The binder is an antibody Fv, and the surface it covers lies on the C-terminal domain of a bacterial transcriptional regulatory protein. That surface combines a helix rich in positive charge, a loop with oily side chains, and two strand segments joined by a short loop. The structures and the binding outcomes here are all computed; nobody has measured any of them.

Target: MAPPSLSVFSCDYLTVDYEKRQVLVDGNEVHLTPMEYKLLLLMIANKGKVLTHNYIVKEVWGYSETGDTKTIRVFMANLRRKIEKNIAKPRFILTEIGVGYRFVDE
Starting binder: VH: EVQLQQSGAELVKPGASVKLSCTASGFAITELETHWVKQRPEKGLEWIGRIDAFEGDIKYDPKFQDKATITADTSSNTAYLQLSSLTSEDTAVYYCAGELLDNFDYWGQGTTLTVSS VL: DIQMTQSPASLSASVGETVTITCRASGNTKNSVAWYQQKQGKSPQLLVYNGNNLADGVPSRFSGSGSGTQYSLKINSLQPEDFGSYYCQHNSDYDTTFGGGTKLEIK

In silico complex, binder last:
């Protein structure tokens, strides 16, 4: 008997089960910190759109401050290391130089 | 695992230019500030400058302002240090280092540059 | 610009001894001070950041201390692998400066 799924994102090798707060890469669970998970969900919810650092800071940390750019880069780098197979040519999270980040599910 | 891989040793004549490379893996270069550091034989570490490849921001130590040009190519995930008008004083090991949060957390293996007539 | 004066320039010690290396800044660094180890023929490696925080994987026999203009790196119970050169560093948005280094040699 398959368990019911209330909300699941699946693309290529990445699966996100919203109800369980579970992230799978090639079927293997990867651990995301609460902030990394919130960031991933924000990116998926805005797939195809370029999200600026200021927008991400505001949505994930609930404030707007230009001094948090390095913090976003660290969280994004750590997230990529957990879900991307090739950091230099990412599958899901693309850098838009000088602007921000974009999630793609194509 | 983060790694910075630098180009091989260079032997060049005075007056020439050279371009040294530093290729990142495990991080995109837009996620790091990439620094260049000079170390002459029997000498300490000298900071040359850095590039923030995300913002396109570049800063040099004044001593190197007219000697060094720092660039990056995001498609190859590589930062570069170009040194012009080479003299014997430019003979050194050159390191690239990656700054993630205010510290040089990651270092390349160094590139030995020898300037000899 | 902040200058970092590191002492001593060289130090001889035996395995098992405790040593201290100091770094004096020309101005208040606001604890933006790091320490690096460089073994012969290798690149530097981060040991301590923000004055007193150990980097991942660094043995607890290393410790940093200090504030304002005075900073120290202490190595308790020296091991054979601890011999090499040590550098303090101040790094801010405005400048980056290394100390002159300390060569730690086996007695």
């Amino acid at each position: 008997m398959a368990p019911p799924s209330l909300s699941v994102f699946s693309c290529d090798y990445l699966t996100v089960d919203y109800e369980k707060r579970q992230v799978l890469v090639d079927g293997n669970e990867v651990h995301l910190t609460p902030m990394e998970y919130k960031l991933l969900l924000l990116m998926i919810a805005n797939k195809g759109k370029v999200l600026t650092h200021n927008y991400i800071v505001k949505e994930v940390w609930g404030y707007s401050e230009t001094g948090d750019t390095k913090t976003i880069r660290v969280f994004m780098a750590n997230l990529r290391r957990k879900i991307e197979k090739n950091i230099a040519k990412p599958r899901f999270i693309l850098t838009e130089i000088g602007v921000g980040y974009r999630f793609v599910d194509e | 695992e983060v790694q910075l891989q630098q180009s091989g040793a260079e032997l060049v004549k005075p007056g020439a230019s050279v371009k040294l490379s530093c290729t990142a893996s495990g991080f995109a270069i837009t996620e790091l500030e990439t620094h260049w550091v000079k170390q002459r034989p029997e000498k300490g570490l000298e900071w040359i400058g850095r590039i923030d490849a995300f913002e396109g921001d570049i800063k040099y130590d004044p001593k190197f302002q007219d000697k060094a040009t720092i660039t990056a190519d995001t498609s190859s995930n590589t930062a570069y240090l170009q040194l012009s008008s080479l003299t014997s004083e430019d003979t050194a090991v050159y390191y690239c280092a990656g700054e993630l949060l205010d510290n040089f957390d990651y270092w390349g293996q160094g590139t030995t540059l020898t300037v000899s007539s | 610009d902040i200058q970092m004066t590191q002492s001593p320039a060289s130090l001889s010690a035996s395995v098992g001894e405790t040593v201290t290396i100091t770094c004096r800044a020309s101005g208040n660094t606001k604890n933006s001070v790091a320490w690096y180890q460089q073994k012969q023929g290798k690149s530097p490696q981060l040991l301590v950041y923000n004055g007193n925080n150990l980097a991942d994987g660094v043995p607890s026999r290393f410790s940093g201390s200090g504030s304002g203009t005075q900073y120290s790196l202490k190595i308790n119970s020296l091991q054979p692998e601890d011999f090499g050169s040590y550098y303090c560093q101040h790094n801010s948005d405005y400048d980056t400066t290394f100390g002159g280094g300390t060569k730690l040699e086996i007695k």

Residues are numbered sequentially along each chain. The target's helix offers Lys70, Arg73, Val74, Ala77, Arg80 and Arg81; its oily loop offers Ile87, Ala88 and Pro90; its strands and their connecting loop run from Thr95 to Tyr101. Each step alters the incumbent, which is replaced only when a variant is predicted to bind better.

### Step 1: heavy-chain Phe54Leu + Leu101Gln

I'm deciding whether to order heavy-chain Phe54Leu + Leu101Gln. Is it predicted to bind better or worse than the incumbent, here the starting design? Phe54 sits in the second heavy-chain CDR loop (CDR-H2), Leu101 in the third (CDR-H3). The starting complex is modelled too uncertainly to say what either touches.

Worse; binding is predicted to drop. The variant's pose is just as unclear, so contacts explain nothing. Perhaps the loss of an aromatic ring at 54, an oily side chain at 101, or both, matters. The incumbent stays.

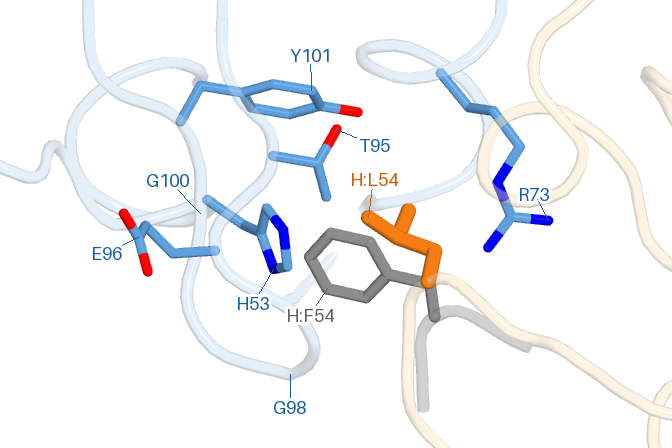
Heavy-chain Phe54Leu, with the old side chain gray, the new one orange and the target's residues blue, including Arg73, Thr95 and Tyr101. Only one of the repeated predictions is pictured each time, with dashes for its possible hydrogen bonds; a bond that most other predictions lack is treated as absent in the text.

### Step 2: heavy-chain Glu55Asp

Would you estimate that heavy-chain Glu55Asp is predicted to improve, impair or maintain binding? Glu55 is also in CDR-H2, and its contacts in the incumbent remain unresolved.

It likely maintains binding, by prediction. Asp55 shows only a slight contact with the target's Gly98. Both side chains carry a negative charge, which may be why so little changes. The substitution is not carried forward.

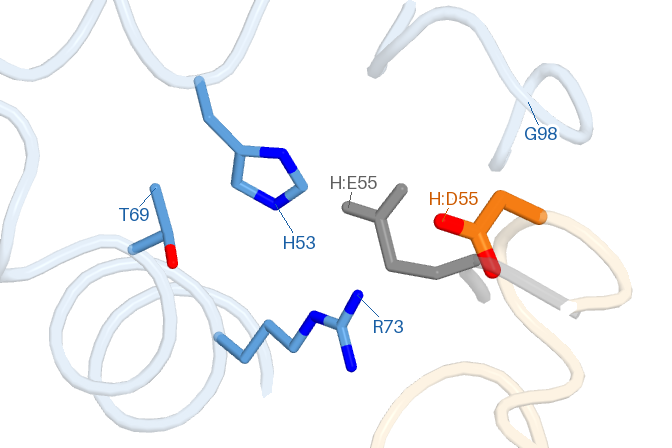
Heavy-chain Glu55Asp near the target's His53, Thr69, Arg73 and Gly98.

### Step 3: heavy-chain Gly26Ser + Phe54Tyr + Glu55Tyr

Is heavy-chain Gly26Ser + Phe54Tyr + Glu55Tyr predicted to gain or lose affinity for the target? Gly26 lies in the first heavy-chain CDR loop (CDR-H1); the other two are in CDR-H2. No contact of the old residues can be read with confidence.

It is predicted to lose affinity. The new contacts are equally unreadable. Glu55Tyr removes a negative charge facing a positively charged surface, one possible reason, but the three substitutions cannot be separated. The incumbent stays.

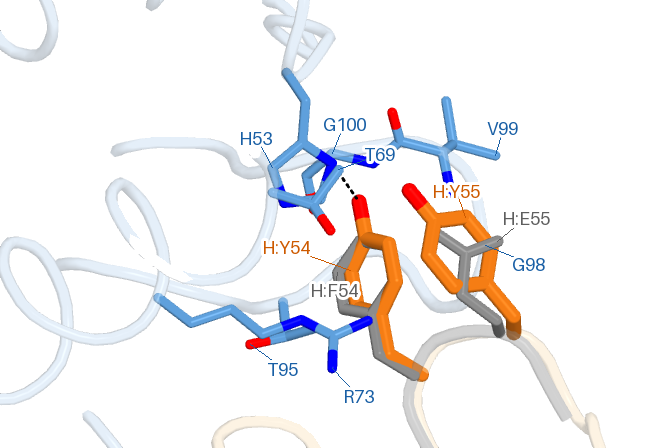
Heavy-chain Phe54Tyr and Glu55Tyr beside the target's Thr69, Arg73, Thr95 and Gly100.

### Step 4: heavy-chain Gly26Ile

I'm curious whether heavy-chain Gly26Ile is predicted to leave the target bound more firmly than the incumbent does. Gly26, in CDR-H1, has no side chain, and its surroundings are still unresolved.

Yes, more firmly, according to the prediction. Ile26 makes light contact with the target's Arg81 and Ile87. An oily side chain where there was none probably suits the nearby Ile87. Gly26Ile is carried forward in the new incumbent.

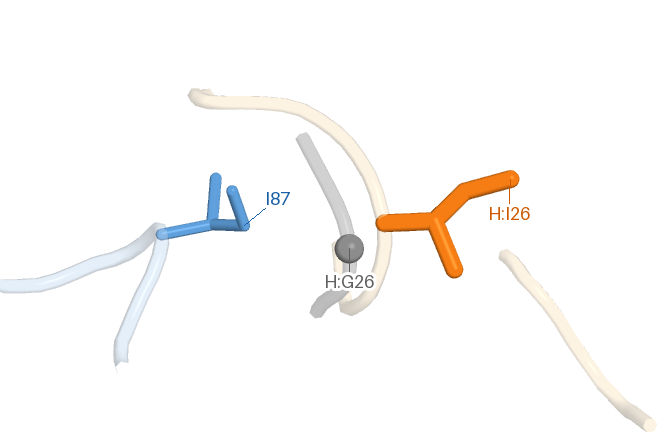
Heavy-chain Gly26Ile beside the target's Ile87.

### Step 5: heavy-chain Phe54Asn + Glu99Tyr + Leu101Glu

Is heavy-chain Phe54Asn + Glu99Tyr + Leu101Glu predicted to bind better or worse than the incumbent? The interface can now be read. Phe54 packs against the target's His53, Arg73, Thr95, Gly98 and Gly100, and its backbone hydrogen-bonds with that of Gly98. In CDR-H3, Glu99 forms a salt bridge with Lys70, while Leu101 packs against Lys70 and Val74.

Much worse; the predicted drop is large. None of the three new residues has a dependable contact. The set gives up an aromatic ring, a charge pairing and an oily contact, which together could account for the fall, though no single share can be assigned. The incumbent stays.

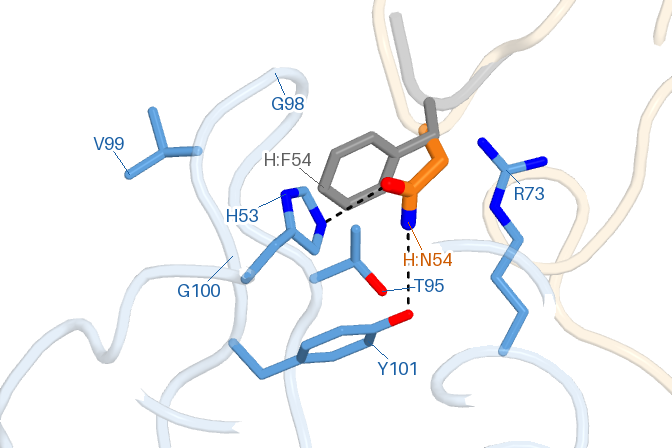
Heavy-chain Phe54Asn near the target's His53, Arg73, Thr95 and Gly100.

### Step 6: heavy-chain Thr30Met + Ala53Leu + Phe54Ile

Is heavy-chain Thr30Met + Ala53Leu + Phe54Ile expected to improve, impair or maintain binding? Thr30, in CDR-H1, packs against the target's Thr95. Ala53, in CDR-H2, lightly touches Ile97. Phe54 keeps the broad contacts described in the previous step.

It likely impairs binding, by prediction. No new contact can be placed with confidence. Isoleucine is oily but not aromatic, so losing the ring may again count, although the two larger side chains beside it could equally be at fault. The incumbent stays.

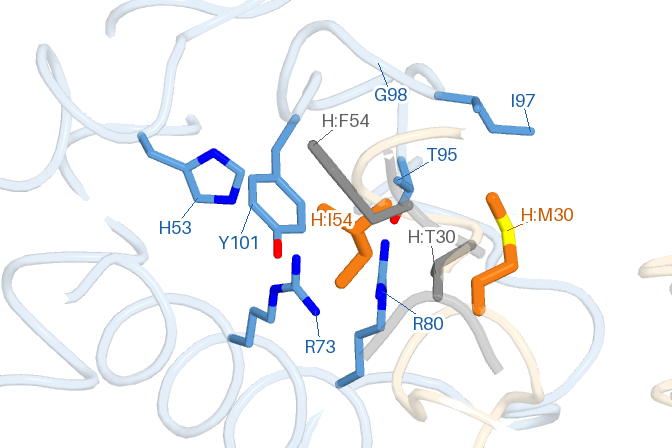
Heavy-chain Phe54Ile and Thr30Met near the target's Arg73, Thr95, Ile97 and Tyr101.

### Step 7: heavy-chain Ala28Leu + Glu31Asp

Is heavy-chain Ala28Leu + Glu31Asp predicted to gain or lose affinity? Both positions are in CDR-H1. Ala28 lightly touches the target's Arg80 and Ile87; Glu31 packs against Ala77 and forms a salt bridge with Arg80.

It is predicted to gain affinity. Leu28 now packs against Arg80, Ile87, Ala88 and Pro90, while Asp31 keeps both of the old contacts. Light-chain Asp93 also gains a salt bridge with Lys70. The larger oily side chain at 28 is the likelier contributor, but the pair was not split. Both substitutions join the incumbent.

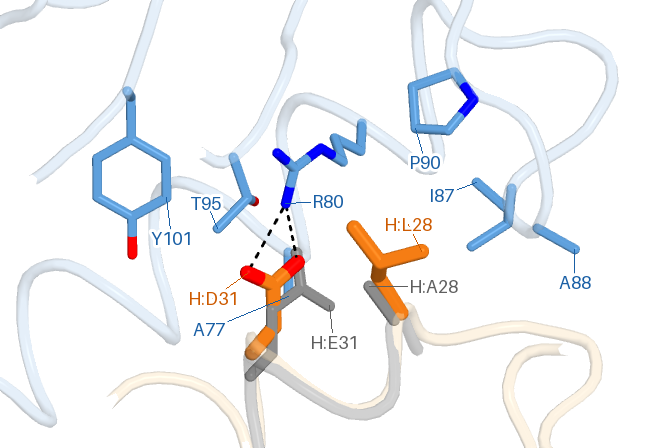
Heavy-chain Glu31Asp and Ala28Leu among the target's Ala77, Arg80, Ile87 and Pro90.

### Step 8: heavy-chain Ala53Val + Gly56Arg + Asp102Asn

Is heavy-chain Ala53Val + Gly56Arg + Asp102Asn predicted to leave the target bound more firmly than the incumbent does? In CDR-H2, Ala53 lightly touches the target's Ile97 and Gly56 has no steady contact. In CDR-H3, Asp102 forms a salt bridge with Lys70.

Yes, more firmly, by prediction. Val53 still only grazes Ile97, but the Arg56 side chain packs against Ile97 and hydrogen-bonds to its backbone. Asn102 hydrogen-bonds to Lys70, which also gains a salt bridge with heavy-chain Glu33. Phe54 loses its packing on Arg73, and Thr74 its packing on Ile97. Arg56's added reach and polarity may help, though the gain belongs to the set. All three are carried forward.

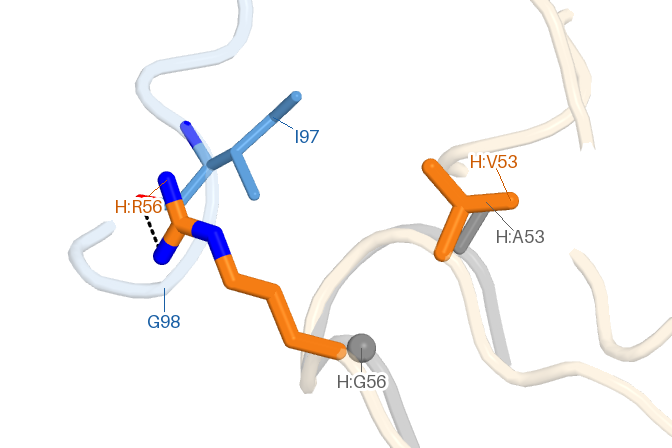
Heavy-chain Gly56Arg and Ala53Val at the target's Ile97 and Gly98.

### Step 9: heavy-chain Leu28Ile + Leu100Val

I'm weighing up heavy-chain Leu28Ile + Leu100Val. Is it predicted to bind better or worse than the incumbent? Leu28 packs against the target's Arg80, Ile87, Ala88 and Pro90. Leu100, in CDR-H3, lightly touches Lys70 and Val74.

Worse; predicted binding drops. Ile28 keeps Arg80 and Pro90 but loses Ile87 and Ala88, while Val100 packs against Val74. The thinner oily contact at 28 is a plausible reason, not an isolated one. The incumbent stays.

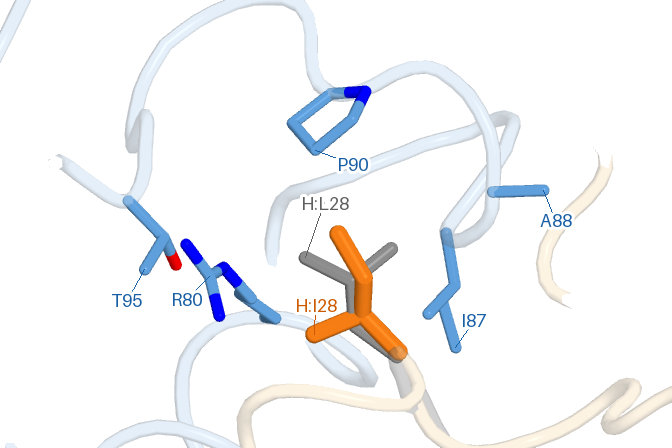
Heavy-chain Leu28Ile near the target's Arg80, Ile87, Ala88 and Pro90.

### Step 10: heavy-chain Phe54Tyr

Is heavy-chain Phe54Tyr, alone this time, predicted to improve, impair or maintain binding? Phe54 packs against the target's Thr95, Gly98, Gly100 and Tyr101, and its backbone pairs with that of Gly98.

It likely maintains binding, by prediction. Tyr54 keeps the backbone pairing, packs against Arg73, Thr95, Gly98 and Tyr101, and adds a side-chain hydrogen bond to the backbone of Gly100. Heavy-chain Phe27 also packs against Arg81. The contacts look richer, yet they don't explain the tie. Phe54 stays in the incumbent.

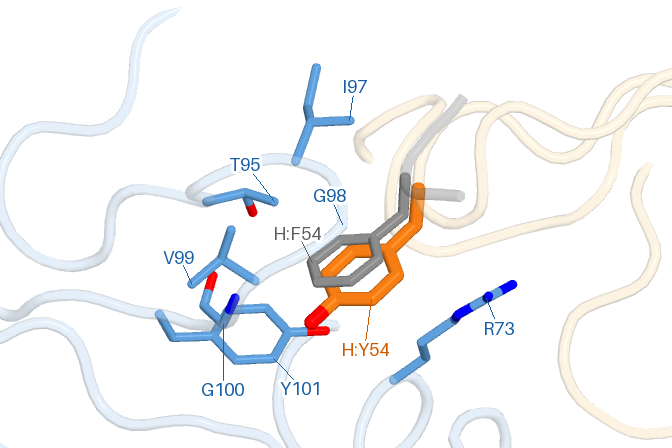
Heavy-chain Phe54Tyr beside the target's Arg73, Thr95, Gly100 and Tyr101.

### Step 11: heavy-chain Leu32Tyr + Glu33Pro, light-chain Ser92Asp

Is heavy-chain Leu32Tyr + Glu33Pro with light-chain Ser92Asp predicted to gain or lose affinity? In CDR-H1, Leu32 lightly touches the target's Arg73 and Glu33 forms a salt bridge with Lys70. Ser92, in the third light-chain CDR loop (CDR-L3), has no steady contact.

It is predicted to lose affinity. Tyr32 and Pro33 each make slight contact with Arg73, and Asp92 reaches nothing steadily. The backbones of Thr30 and Asp31 gain hydrogen bonds to Arg73, but Glu55 loses its salt bridge there. With contacts both gained and lost, the cause of the drop stays unclear. The incumbent stays.

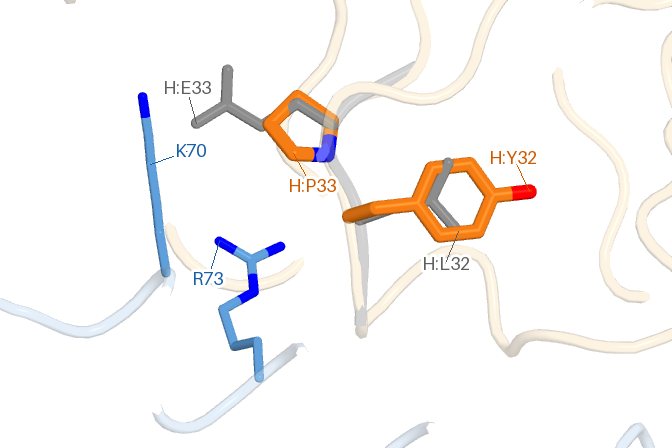
Heavy-chain Glu33Pro and Leu32Tyr near the target's Lys70 and Arg73.

### Step 12: heavy-chain Phe54Tyr + Leu100Arg

Is heavy-chain Phe54Tyr + Leu100Arg predicted to hold the target more firmly than the incumbent does? Phe54 packs against the target's Thr95, Gly98, Gly100 and Tyr101, with its backbone paired to Gly98. Leu100 only grazes Lys70 and Val74.

No, just as firmly, by prediction. Tyr54 repeats its earlier contacts and adds Thr69. Arg100 packs against Val74 and hydrogen-bonds to that residue's backbone and to Asn78, but it sits close to Arg81. Glu55 also loses its salt bridge with Arg73. The like charges of Arg100 and Arg81 may offset some of the new contacts. Neither substitution is kept.

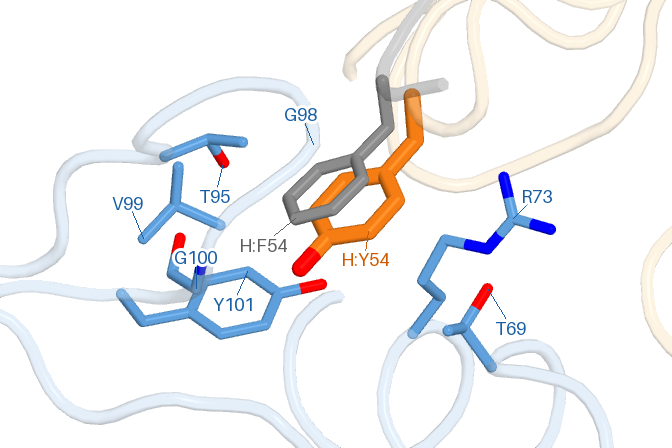
Heavy-chain Phe54Tyr among the target's Thr69, Arg73, Gly100 and Tyr101.

### Step 13: heavy-chain Glu33Pro + Leu100Gln, light-chain Tyr94Asp

Is heavy-chain Glu33Pro + Leu100Gln with light-chain Tyr94Asp predicted to bind better or worse than the incumbent? Glu33 forms a salt bridge with the target's Lys70, Leu100 lightly touches Lys70 and Val74, and Tyr94, in CDR-L3, has no steady contact.

Better; predicted binding improves. Pro33 just brushes Arg73, Gln100 packs against Val74, and Asp94 still has no steady contact. Elsewhere, Leu32 packs against Val74 and Ala77, and the backbone of Asp31 hydrogen-bonds to Arg73, while Glu55 loses its salt bridge with Arg73. The extra oily packing by Leu32 may help, but the contacts don't show which substitution matters. All three are carried forward.

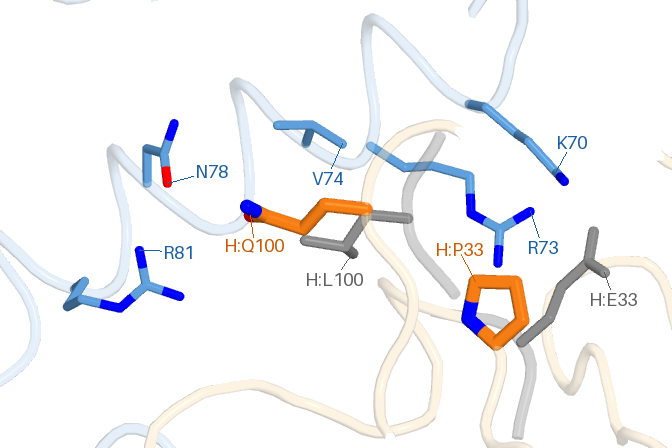
Heavy-chain Leu100Gln and Glu33Pro near the target's Lys70, Arg73, Val74 and Arg81.

### Step 14: heavy-chain Phe54Tyr

In this new setting, is heavy-chain Phe54Tyr predicted to improve, impair or maintain binding? Phe54 packs against the target's His53, Arg73, Thr95, Gly98, Val99 and Gly100, and keeps its backbone pairing with Gly98.

The prediction is that it likely improves binding. Tyr54 retains that pairing, packs against Thr69, Arg73, Thr95, Gly98 and Tyr101, and its side chain hydrogen-bonds to the backbone of Gly100. Asp31 gains a hydrogen bond to Tyr101; Glu55 gains one to Thr69 and a salt bridge with Arg73. Tyrosine keeps the ring and adds polarity, and the benefit seems to depend on the surrounding residues. Phe54Tyr is carried forward.

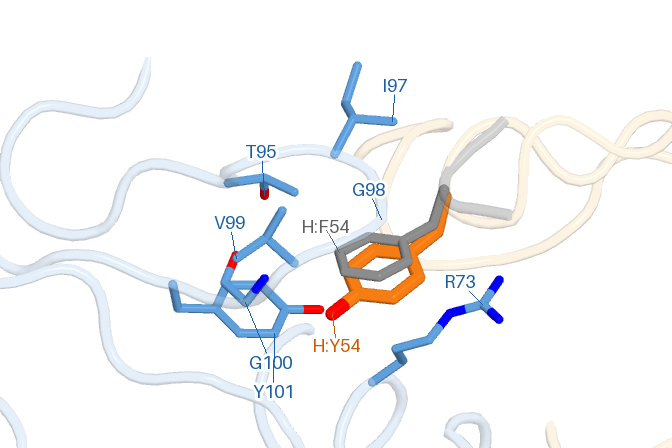
Heavy-chain Phe54Tyr beside the target's Arg73, Thr95, Gly98 and Gly100.

### Step 15: heavy-chain Ile26Gly + Leu32Tyr, light-chain Thr29Val

Is heavy-chain Ile26Gly + Leu32Tyr with light-chain Thr29Val predicted to gain or lose affinity? Ile26 packs against the target's Arg81 and hydrogen-bonds to it through its backbone. Leu32 packs against Val74 and Ala77. Thr29, in the first light-chain CDR loop, has no steady contact.

It is predicted to lose affinity. Gly26 keeps only the backbone bond, Tyr32 keeps only Val74, and Val29 touches nothing steadily. Thr30's backbone gains a hydrogen bond to Arg73, but Leu28 loses Pro90, Asp31 loses its bond to Tyr101, and Glu55 loses its salt bridge with Arg73. Less oily packing probably contributes. The incumbent stays.

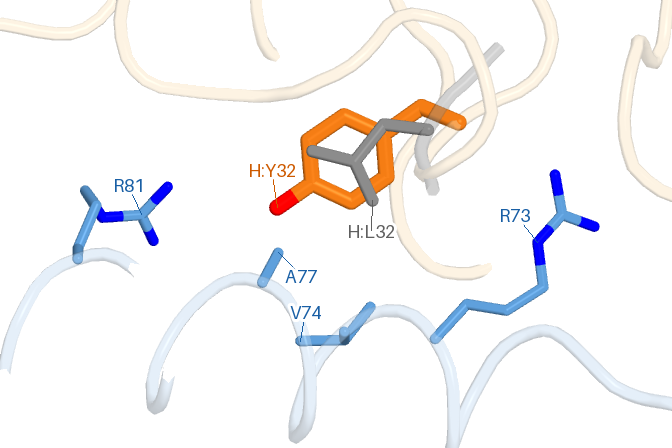
Heavy-chain Leu32Tyr near the target's Arg73, Val74, Ala77 and Arg81.

### Step 16: heavy-chain Leu32Tyr + Glu99Asp + Gln100Arg

Is heavy-chain Leu32Tyr + Glu99Asp + Gln100Arg predicted to leave the target bound more firmly than the incumbent does? Leu32 packs against the target's Val74 and Ala77, Glu99 forms a salt bridge with Lys70, and Gln100 packs against Val74.

No, just as firmly, by prediction. Tyr32 and Arg100 both pack against Val74, but Asp99, with its shorter side chain, has no steady contact. Thr30's backbone gains a hydrogen bond to Arg73, while Leu28 loses Ile87, Asp31 loses Tyr101 and Glu55 loses Arg73. The contacts don't explain why predicted binding holds. The incumbent stays.

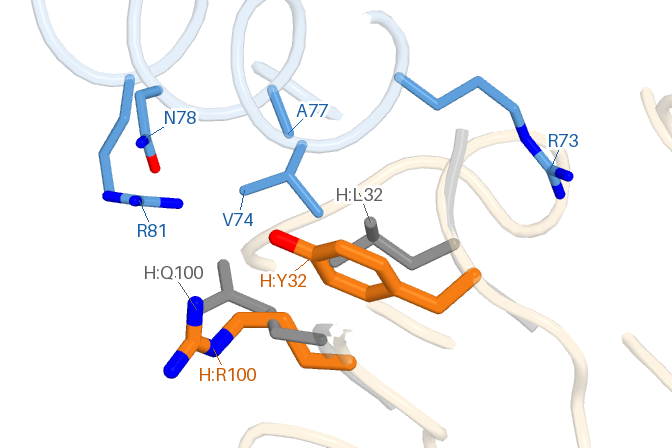
Heavy-chain Leu32Tyr and Gln100Arg near the target's Val74, Ala77, Asn78 and Arg81.

### What this target wants from a binder

The best design overall is the one from step 14, predicted to bind far better than the start.

Final binder: VH: EVQLQQSGAELVKPGASVKLSCTASIFLITDLPTHWVKQRPEKGLEWIGRIDVYERDIKYDPKFQDKATITADTSSNTAYLQLSSLTSEDTAVYYCAGEQLNNFDYWGQGTTLTVSS VL: DIQMTQSPASLSASVGETVTITCRASGNTKNSVAWYQQKQGKSPQLLVYNGNNLADGVPSRFSGSGSGTQYSLKINSLQPEDFGSYYCQHNSDDDTTFGGGTKLEIK

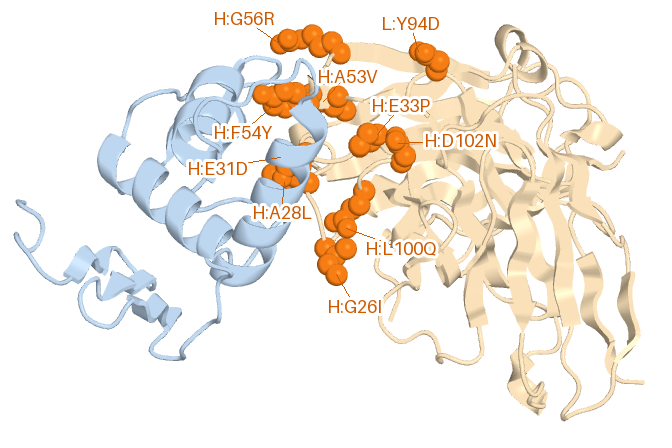
The whole final complex, target pale blue and binder pale orange, with the side chains that differ from the start shown as orange spheres.

The predictions favor an aromatic side chain at heavy-chain 54, against the target's strands and Arg73. Leucine, isoleucine and asparagine all appear there in variants predicted to be weaker, though always in company. Tyrosine alone ties in one setting and wins in another, so its neighbors matter.

In CDR-H1, they favor oily side chains: isoleucine at 26, a gain predicted for that substitution on its own, and leucine at 28, over the target's Ile87, Ala88 and Pro90. Leucine at 32 also looks suitable; tyrosine there never comes out ahead, but it was never tried alone.

Negative charge suits the target's lysine and arginine side chains. Asp31 and Asp52 pair with Arg80 and Arg73, and Glu55 and Glu99 with Arg73 and Lys70. Not every pairing seems essential: Glu55Asp alone changes little, and one variant holds its predicted binding without the contact from Glu99. Arg56 appears useful at Ile97, and Leu101 probably should stay oily.

What to avoid, with due doubt, is trimming the oily contacts of CDR-H1, replacing the ring at 54, or stripping several CDR-H3 contacts at once. Proline at 33 appears in both a weaker and a stronger predicted variant, so its own effect remains open.